The nanobody covers a largely helical surface of acyl carrier protein. One helix offers it a serine and a threonine, followed by hydrophobic side chains edged with glutamates, and a neighbouring proline-bearing stretch extends the nonpolar patch.

Target sequence: MTGTDGATTGALQDALAEVLNKDLPDLTPTTRLFGDLGLDSTSVIELLMALEDRLGLVIDPDELTPEAFETVGALTGYLDACRPGHEPAR

Starting nanobody sequence: QVQLQESGGGLVQPGGSLRLSCAASGFTSDDFYDNWVRQAPGEGREWVSSISYDGGTIYYADSVKGRFTIARDNVKNTLYLLMDSLKSDDTAVYYCARLDLDLLRRGKSFLSWGQGTQVTVSS

This is the structural model for those sequences.
Amino acid sequence: MTGTDGATTGALQDALAEVLNKDLPDLTPTTRLFGDLGLDSTSVIELLMALEDRLGLVIDPDELTPEAFETVGALTGYLDACRPGHEPAR
Amino acid sequence: QVQLQESGGGLVQPGGSLRLSCAASGFTSDDFYDNWVRQAPGEGREWVSSISYDGGTIYYADSVKGRFTIARDNVKNTLYLLMDSLKSDDTAVYYCARLDLDLLRRGKSFLSWGQGTQVTVSS
Repeated sequence: MTGTDGATTGALQDALAEVLNKDLPDLTPTTRLFGDLGLDSTSVIELLMALEDRLGLVIDPDELTPEAFETVGALTGYLDACRPGHEPAR
Repeated sequence: QVQLQESGGGLVQPGGSLRLSCAASGFTSDDFYDNWVRQAPGEGREWVSSISYDGGTIYYADSVKGRFTIARDNVKNTLYLLMDSLKSDDTAVYYCARLDLDLLRRGKSFLSWGQGTQVTVSS
């Protein structure tokens, strides 16, 4: 679902590592953002802005649902849905 | 839905100070985080700072740490950003954003943005 290099998954892992200020080995699609990784609610906006920057997209808050933040897989799926209909380069 | 309105932007010289305000009206809970986010011309949005409702949890981006102060007045339901030692790199439209945890738990739209206020730092 990601690009040839797993760009969405890689961007998500890098953004989470940056926001949580730690290395994050062993992410799986079922890993919970809040429960397993310890994402603090204060960091949600920081994470979203980091993802916009790394993926070159604009997140629409009206389309972002709480379900998208349950797991790594759910968020990756949301982010991929933001990308497949867009031009990949500028 | 909460409505957020920024004010206090303007033109300031490098090294100057400015205080931004974000007034909240409409639906209000006591379980949320307020944020400042900025967008410089031609760039993506950059997170600046976060504060919890009770003021007990505060974070800053490295680029503003030591120069900016975030605060809340819960009686007025107003968010502030005190900006000191301003640089040209701080020129941007500044937005406040609220993440409401009560709305999140109810499965509702939990993220609200203001319209932005322009800060211009030029010599």

The structures are computed, and each edit's effect is inferred from a model's assessment of the interface, not measured. Residues are numbered sequentially along each chain, without an antibody numbering scheme. Each step edits the baseline, the best binder so far.

## Step 1: Y33I and S109Q

Together, Y33I in CDR1 and S109Q in CDR3 are predicted to boost binding greatly. The binder's Y33 lies against target S41 and T42, and the smaller isoleucine keeps the T42 contact, touching S41 too in later models. Binder S109 only grazes target P61 and D62, whereas the longer glutamine rests against D62. A neater fit at 33, extra reach at 109, or both could account for the gain. Both edits enter the baseline.

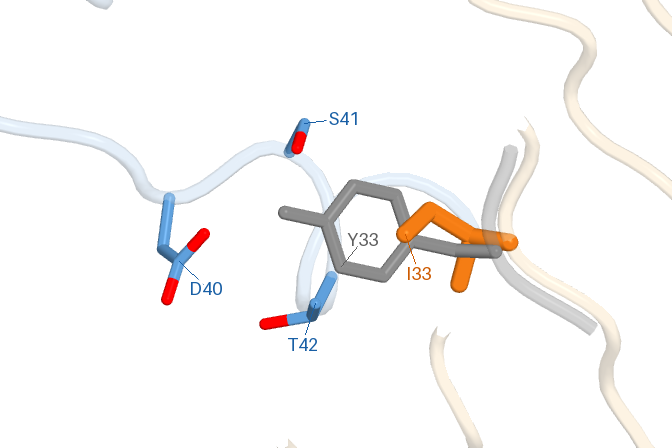
Y33I is shown with the old side chain in gray, the new one in orange, and target D40, S41 and T42 in blue. Dashes in these pictures mark polar contacts in a single prediction; the description keeps to bonds found in a majority of the models.

## Step 2: T57S

In CDR2, T57S is predicted to be advantageous. Threonine sits against target T42, while serine, one methyl group smaller, hardly reaches it. The contacts do not explain why this helps. S57 is carried forward.

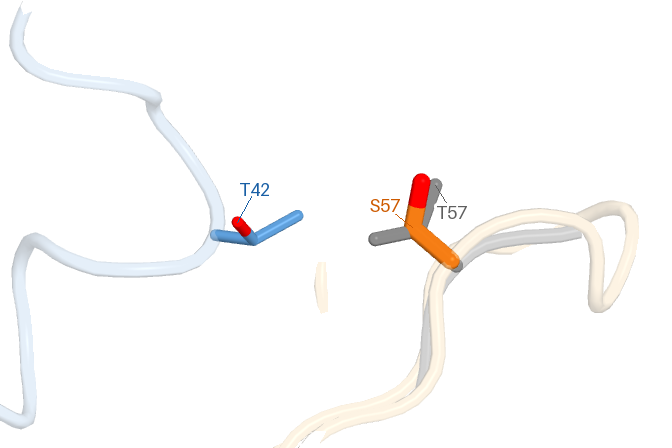
T57S is shown beside target T42.

## Step 3: I33V

The CDR1 edit I33V is predicted to be tolerated, with essentially no change in binding. Valine meets target S41 and T42 just as isoleucine does. Both branch at the beta carbon, next to the backbone, and isoleucine's extra carbon appears dispensable. The baseline keeps I33.

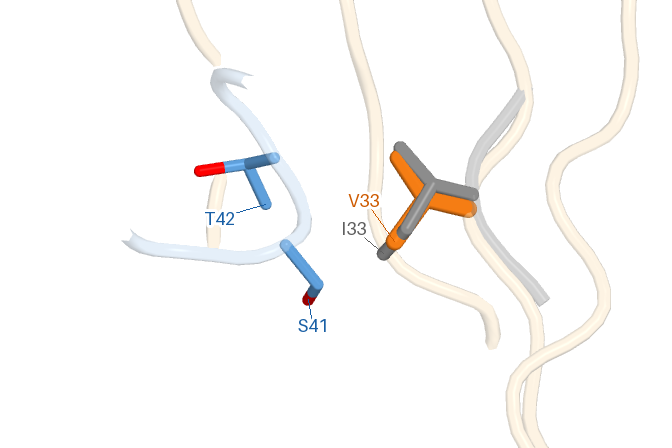
I33V appears with target S41 and T42.

## Step 4: N35V

N35V, also in CDR1, is predicted to diminish binding sharply. Asparagine contacts target I45, which might seem a natural partner for valine, yet the variant cannot be placed reliably on the target. Asparagine's shape or polar amide may help organize the binder's own surface. N35 stays.

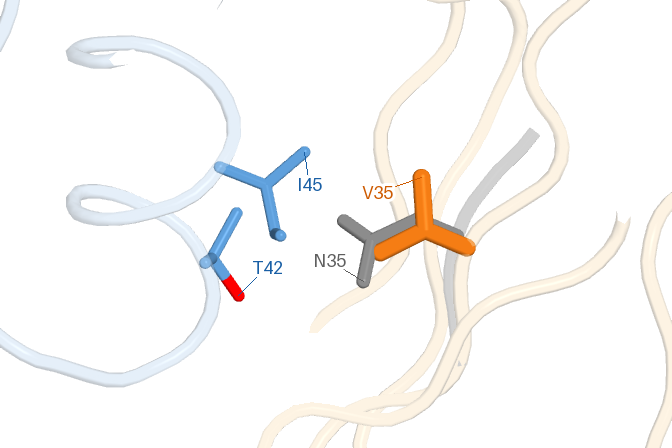
N35V is drawn near target T42 and I45.

## Step 5: F110M

The CDR3 edit F110M is predicted to be damaging. Phenylalanine spans target L64, T65, P66 and F69. Methionine keeps all but T65, and elsewhere binder L99 picks up target S41. A broad, rigid ring probably covers this mostly nonpolar patch better than a flexible chain, and the baseline retains F110.

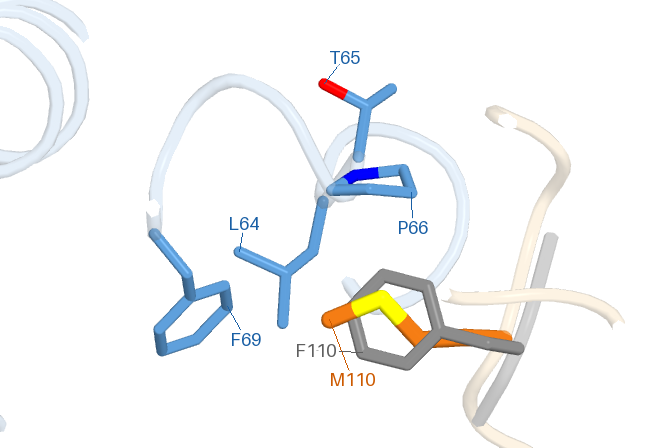
F110M is shown among target L64, T65, P66 and F69.

## Step 6: L111Y

At the next CDR3 position, L111Y is predicted to be severely damaging. Leucine touches the nonpolar target residues I45 and P61, but with tyrosine the model finds no dependable arrangement of the complex. The larger, hydroxyl-tipped ring may not fit there. The edit is dropped.

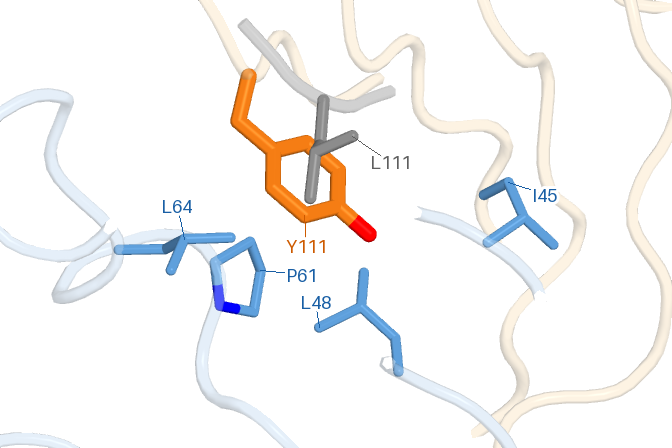
L111Y appears with target I45, L48, P61 and L64.

## Step 7: L99R

L99R in CDR3 is predicted to diminish binding greatly. Leucine makes a hydrophobic contact with target V44, while the arginine variant's placement is uncertain. Although the target is acidic overall, a long, charged side chain is probably costly to bury at this nonpolar spot. L99 remains.

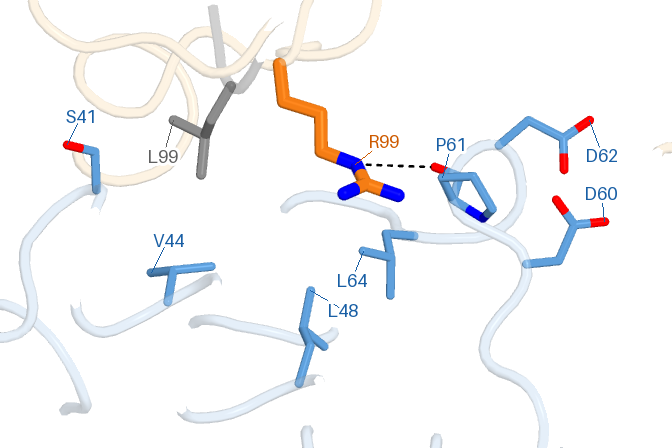
L99R is shown with target residues including S41, V44, L48 and D62.

## Step 8: I33L

Back in CDR1, I33L is predicted to be highly damaging. Leucine keeps target T42 but loses S41. Elsewhere, binder W47 parts from target M49, and binder S50 loses its hydrogen bond to the target's T42 backbone. Leucine is the same size as isoleucine but branches farther out. Since valine is tolerated, branching near the backbone seems to be what seats this region well. I33 is kept.

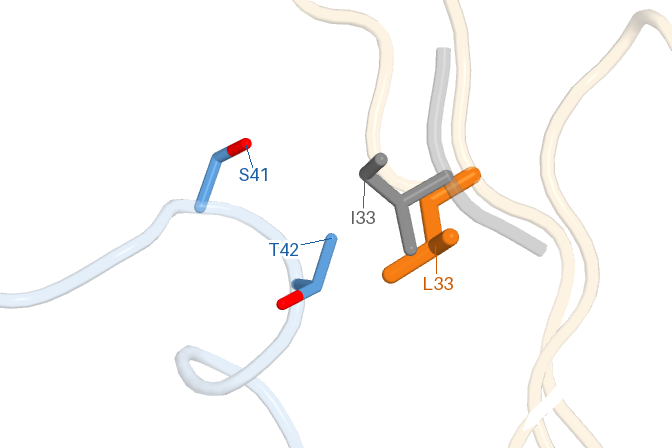
I33L is drawn beside target S41 and T42.

## Step 9: N35Y

The CDR1 edit N35Y is predicted to diminish binding steeply. Tyrosine retains the contact with target I45, adds T42, and hydrogen-bonds to the backbone of S41. However, the binder's framework residue W47 loses its hold on target I45. The ring may disturb that hydrophobic packing, so new contacts at the edited site need not mean a better interface. The baseline is unchanged.

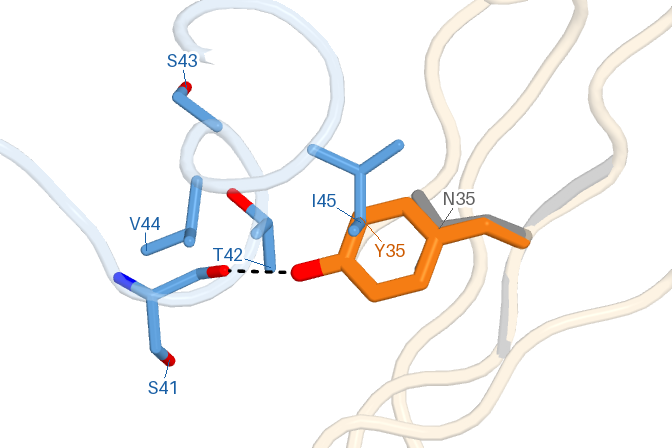
N35Y appears alongside target S41 through I45.

## Step 10: L111P

L111P is predicted to be very damaging. Leucine links CDR3 to target I45 and P61, and the proline variant yields no trustworthy binding geometry. Proline has less reach and restricts the backbone, so it may distort the loop. L111 stays.

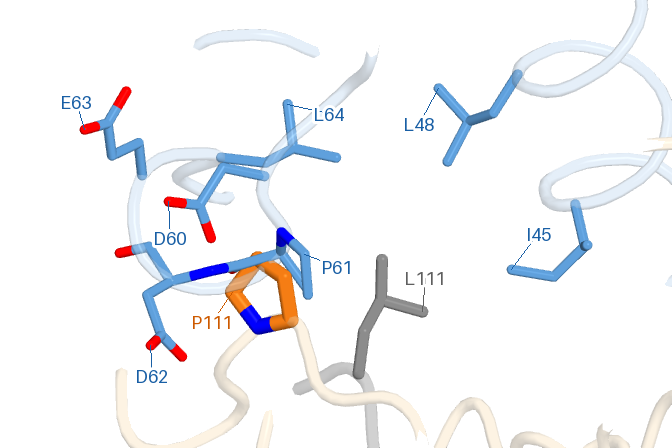
The L111P variant is laid onto the baseline's pose, near target I45, L48, P61 and L64.

## Step 11: L101M

L101M in CDR3 is predicted to leave binding about the same. Either side chain rests against target S41, suggesting that this position can accept similarly sized nonpolar residues of different shape. With no gain, the baseline keeps L101.

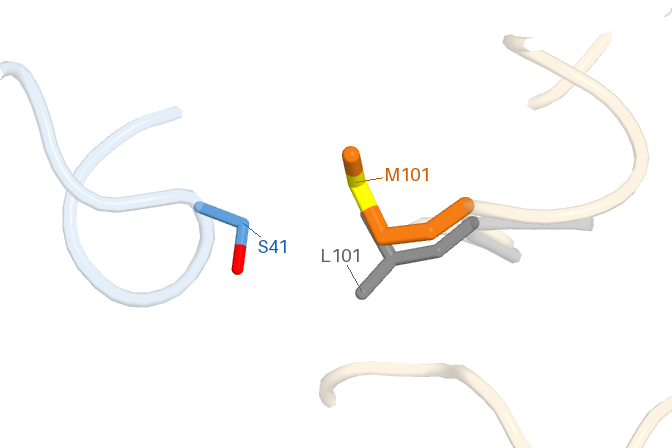
L101M is shown next to target S41.

## Step 12: N35F

In CDR1, N35F is predicted to diminish binding drastically. Asparagine's contact with target I45 disappears, phenylalanine finds no consistent partner, and the binder shifts. Its I33 moves from target T42 to V44 and I45, and its D31 hydrogen-bonds to target S41, while its framework residues V37 and R45 leave target M49. With valine, tyrosine and phenylalanine all faring badly, position 35 seems to need a small, polar side chain. N35 is retained.

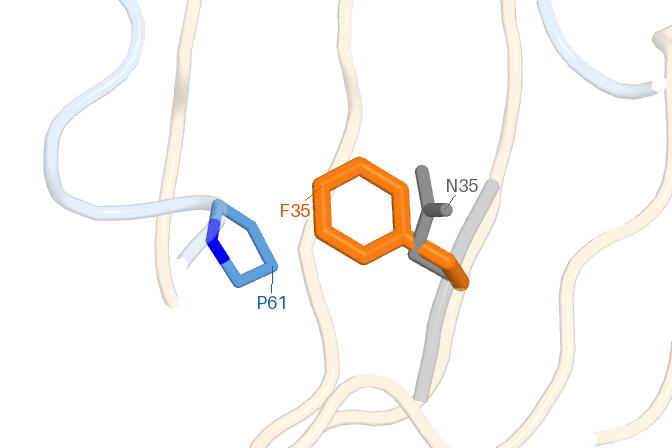
N35F is shown with target P61, with the old binder laid onto the new pose.

## Step 13: L104Y

The CDR3 edit L104Y is predicted to boost binding. Leucine reaches only target P66, whereas tyrosine touches both P66 and F34. Aromatic rings pair well with proline and with other rings, which plausibly explains the gain. Y104 joins the baseline.

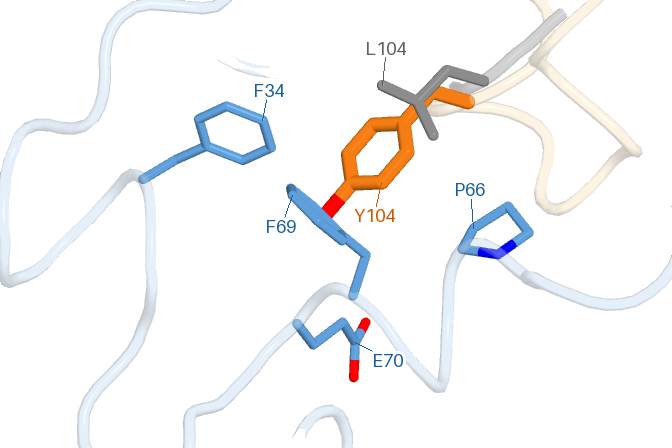
L104Y is drawn with target F34, P66, F69 and E70.

## Step 14: S57H and Y104R

Combining S57H in CDR2 with Y104R in CDR3 is predicted to be severely damaging. In the baseline, S57 skims target T42 and Y104 lies against target F34 and P66, but the variant has no reliable placement. Histidine may crowd its site, or arginine may suit the nonpolar patch poorly. The effects cannot be separated, and neither edit is kept.

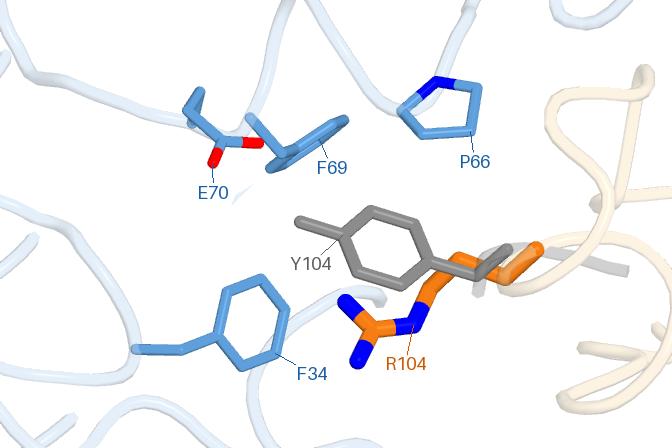
Y104R appears near target F34, P66, F69 and E70.

## Step 15: Y104I

Y104I in CDR3 is predicted to diminish binding. Like leucine before it, isoleucine touches target P66 but misses F34. Binder L111 regains a contact with target I45, which does not make up the difference. Hydrophobicity at 104 seems less useful without the ring's reach, and Y104 remains.

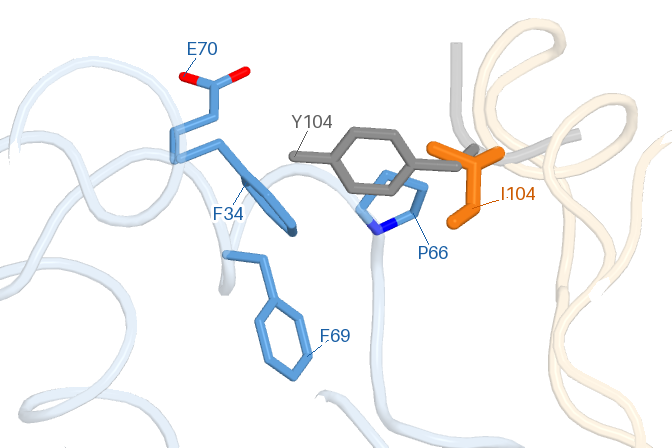
Y104I is shown with target F34, P66, F69 and E70.

## Step 16: I33Y and Y104L

Restoring the starting residues through I33Y and Y104L is predicted to diminish binding greatly. Binder Y33 still meets target S41 and T42, but L104 keeps target P66 without F34, and binder V37 loses target M49. The drop is larger than the gain in step 13, hinting that I33Y also contributes, though it is not tested alone. Both edits are discarded.

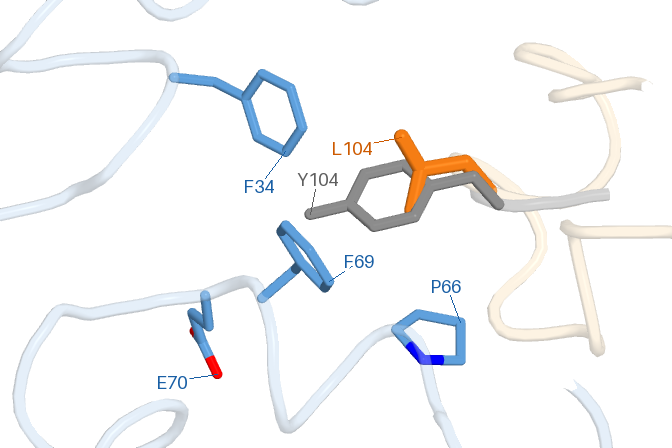
Y104L is drawn beside target F34, P66, F69 and E70.

## The resulting design

The best design is the baseline set in step 13, carrying Y33I, T57S, L104Y and S109Q. Together these edits are predicted to boost binding greatly over the start. The interface is modelled with confidence and includes a hydrogen bond from binder Q109 to target D62.

Final nanobody sequence: QVQLQESGGGLVQPGGSLRLSCAASGFTSDDFIDNWVRQAPGEGREWVSSISYDGGSIYYADSVKGRFTIARDNVKNTLYLLMDSLKSDDTAVYYCARLDLDLYRRGKQFLSWGQGTQVTVSS

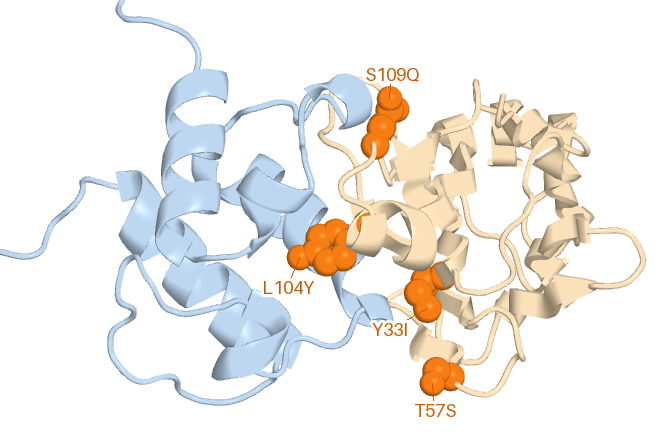
The whole final complex shows the target in pale blue, the binder in pale orange, and side chains that differ from the start as orange spheres.

## What this target wants

Around target S41, T42 and I45, the predictions favor compact binder side chains: beta-branched isoleucine or valine at 33, asparagine at 35, and serine over threonine at 57. Around target P66 they favor aromatic rings, with binder Y104 reaching target F34 and binder F110 covering target L64 and F69. Leucines at binder 99 and 111 suit target V44 and P61, while binder 101 accepts leucine or methionine. Glutamine at 109 offers target D62 a polar partner, though its separate value is unknown.

Several contacts persist without being tested by edits. The framework's V37, R45, W47 and W113 surround target M49, binder R45 forms a salt bridge with target E52, and binder R45 and S50 hydrogen-bond to the target backbone at I59 and T42, respectively.

In the binder, the predictions argue against leucine at 33, valine or aromatic rings at 35, arginine at 99, tyrosine or proline at 111, and giving up the ring at 104 or 110.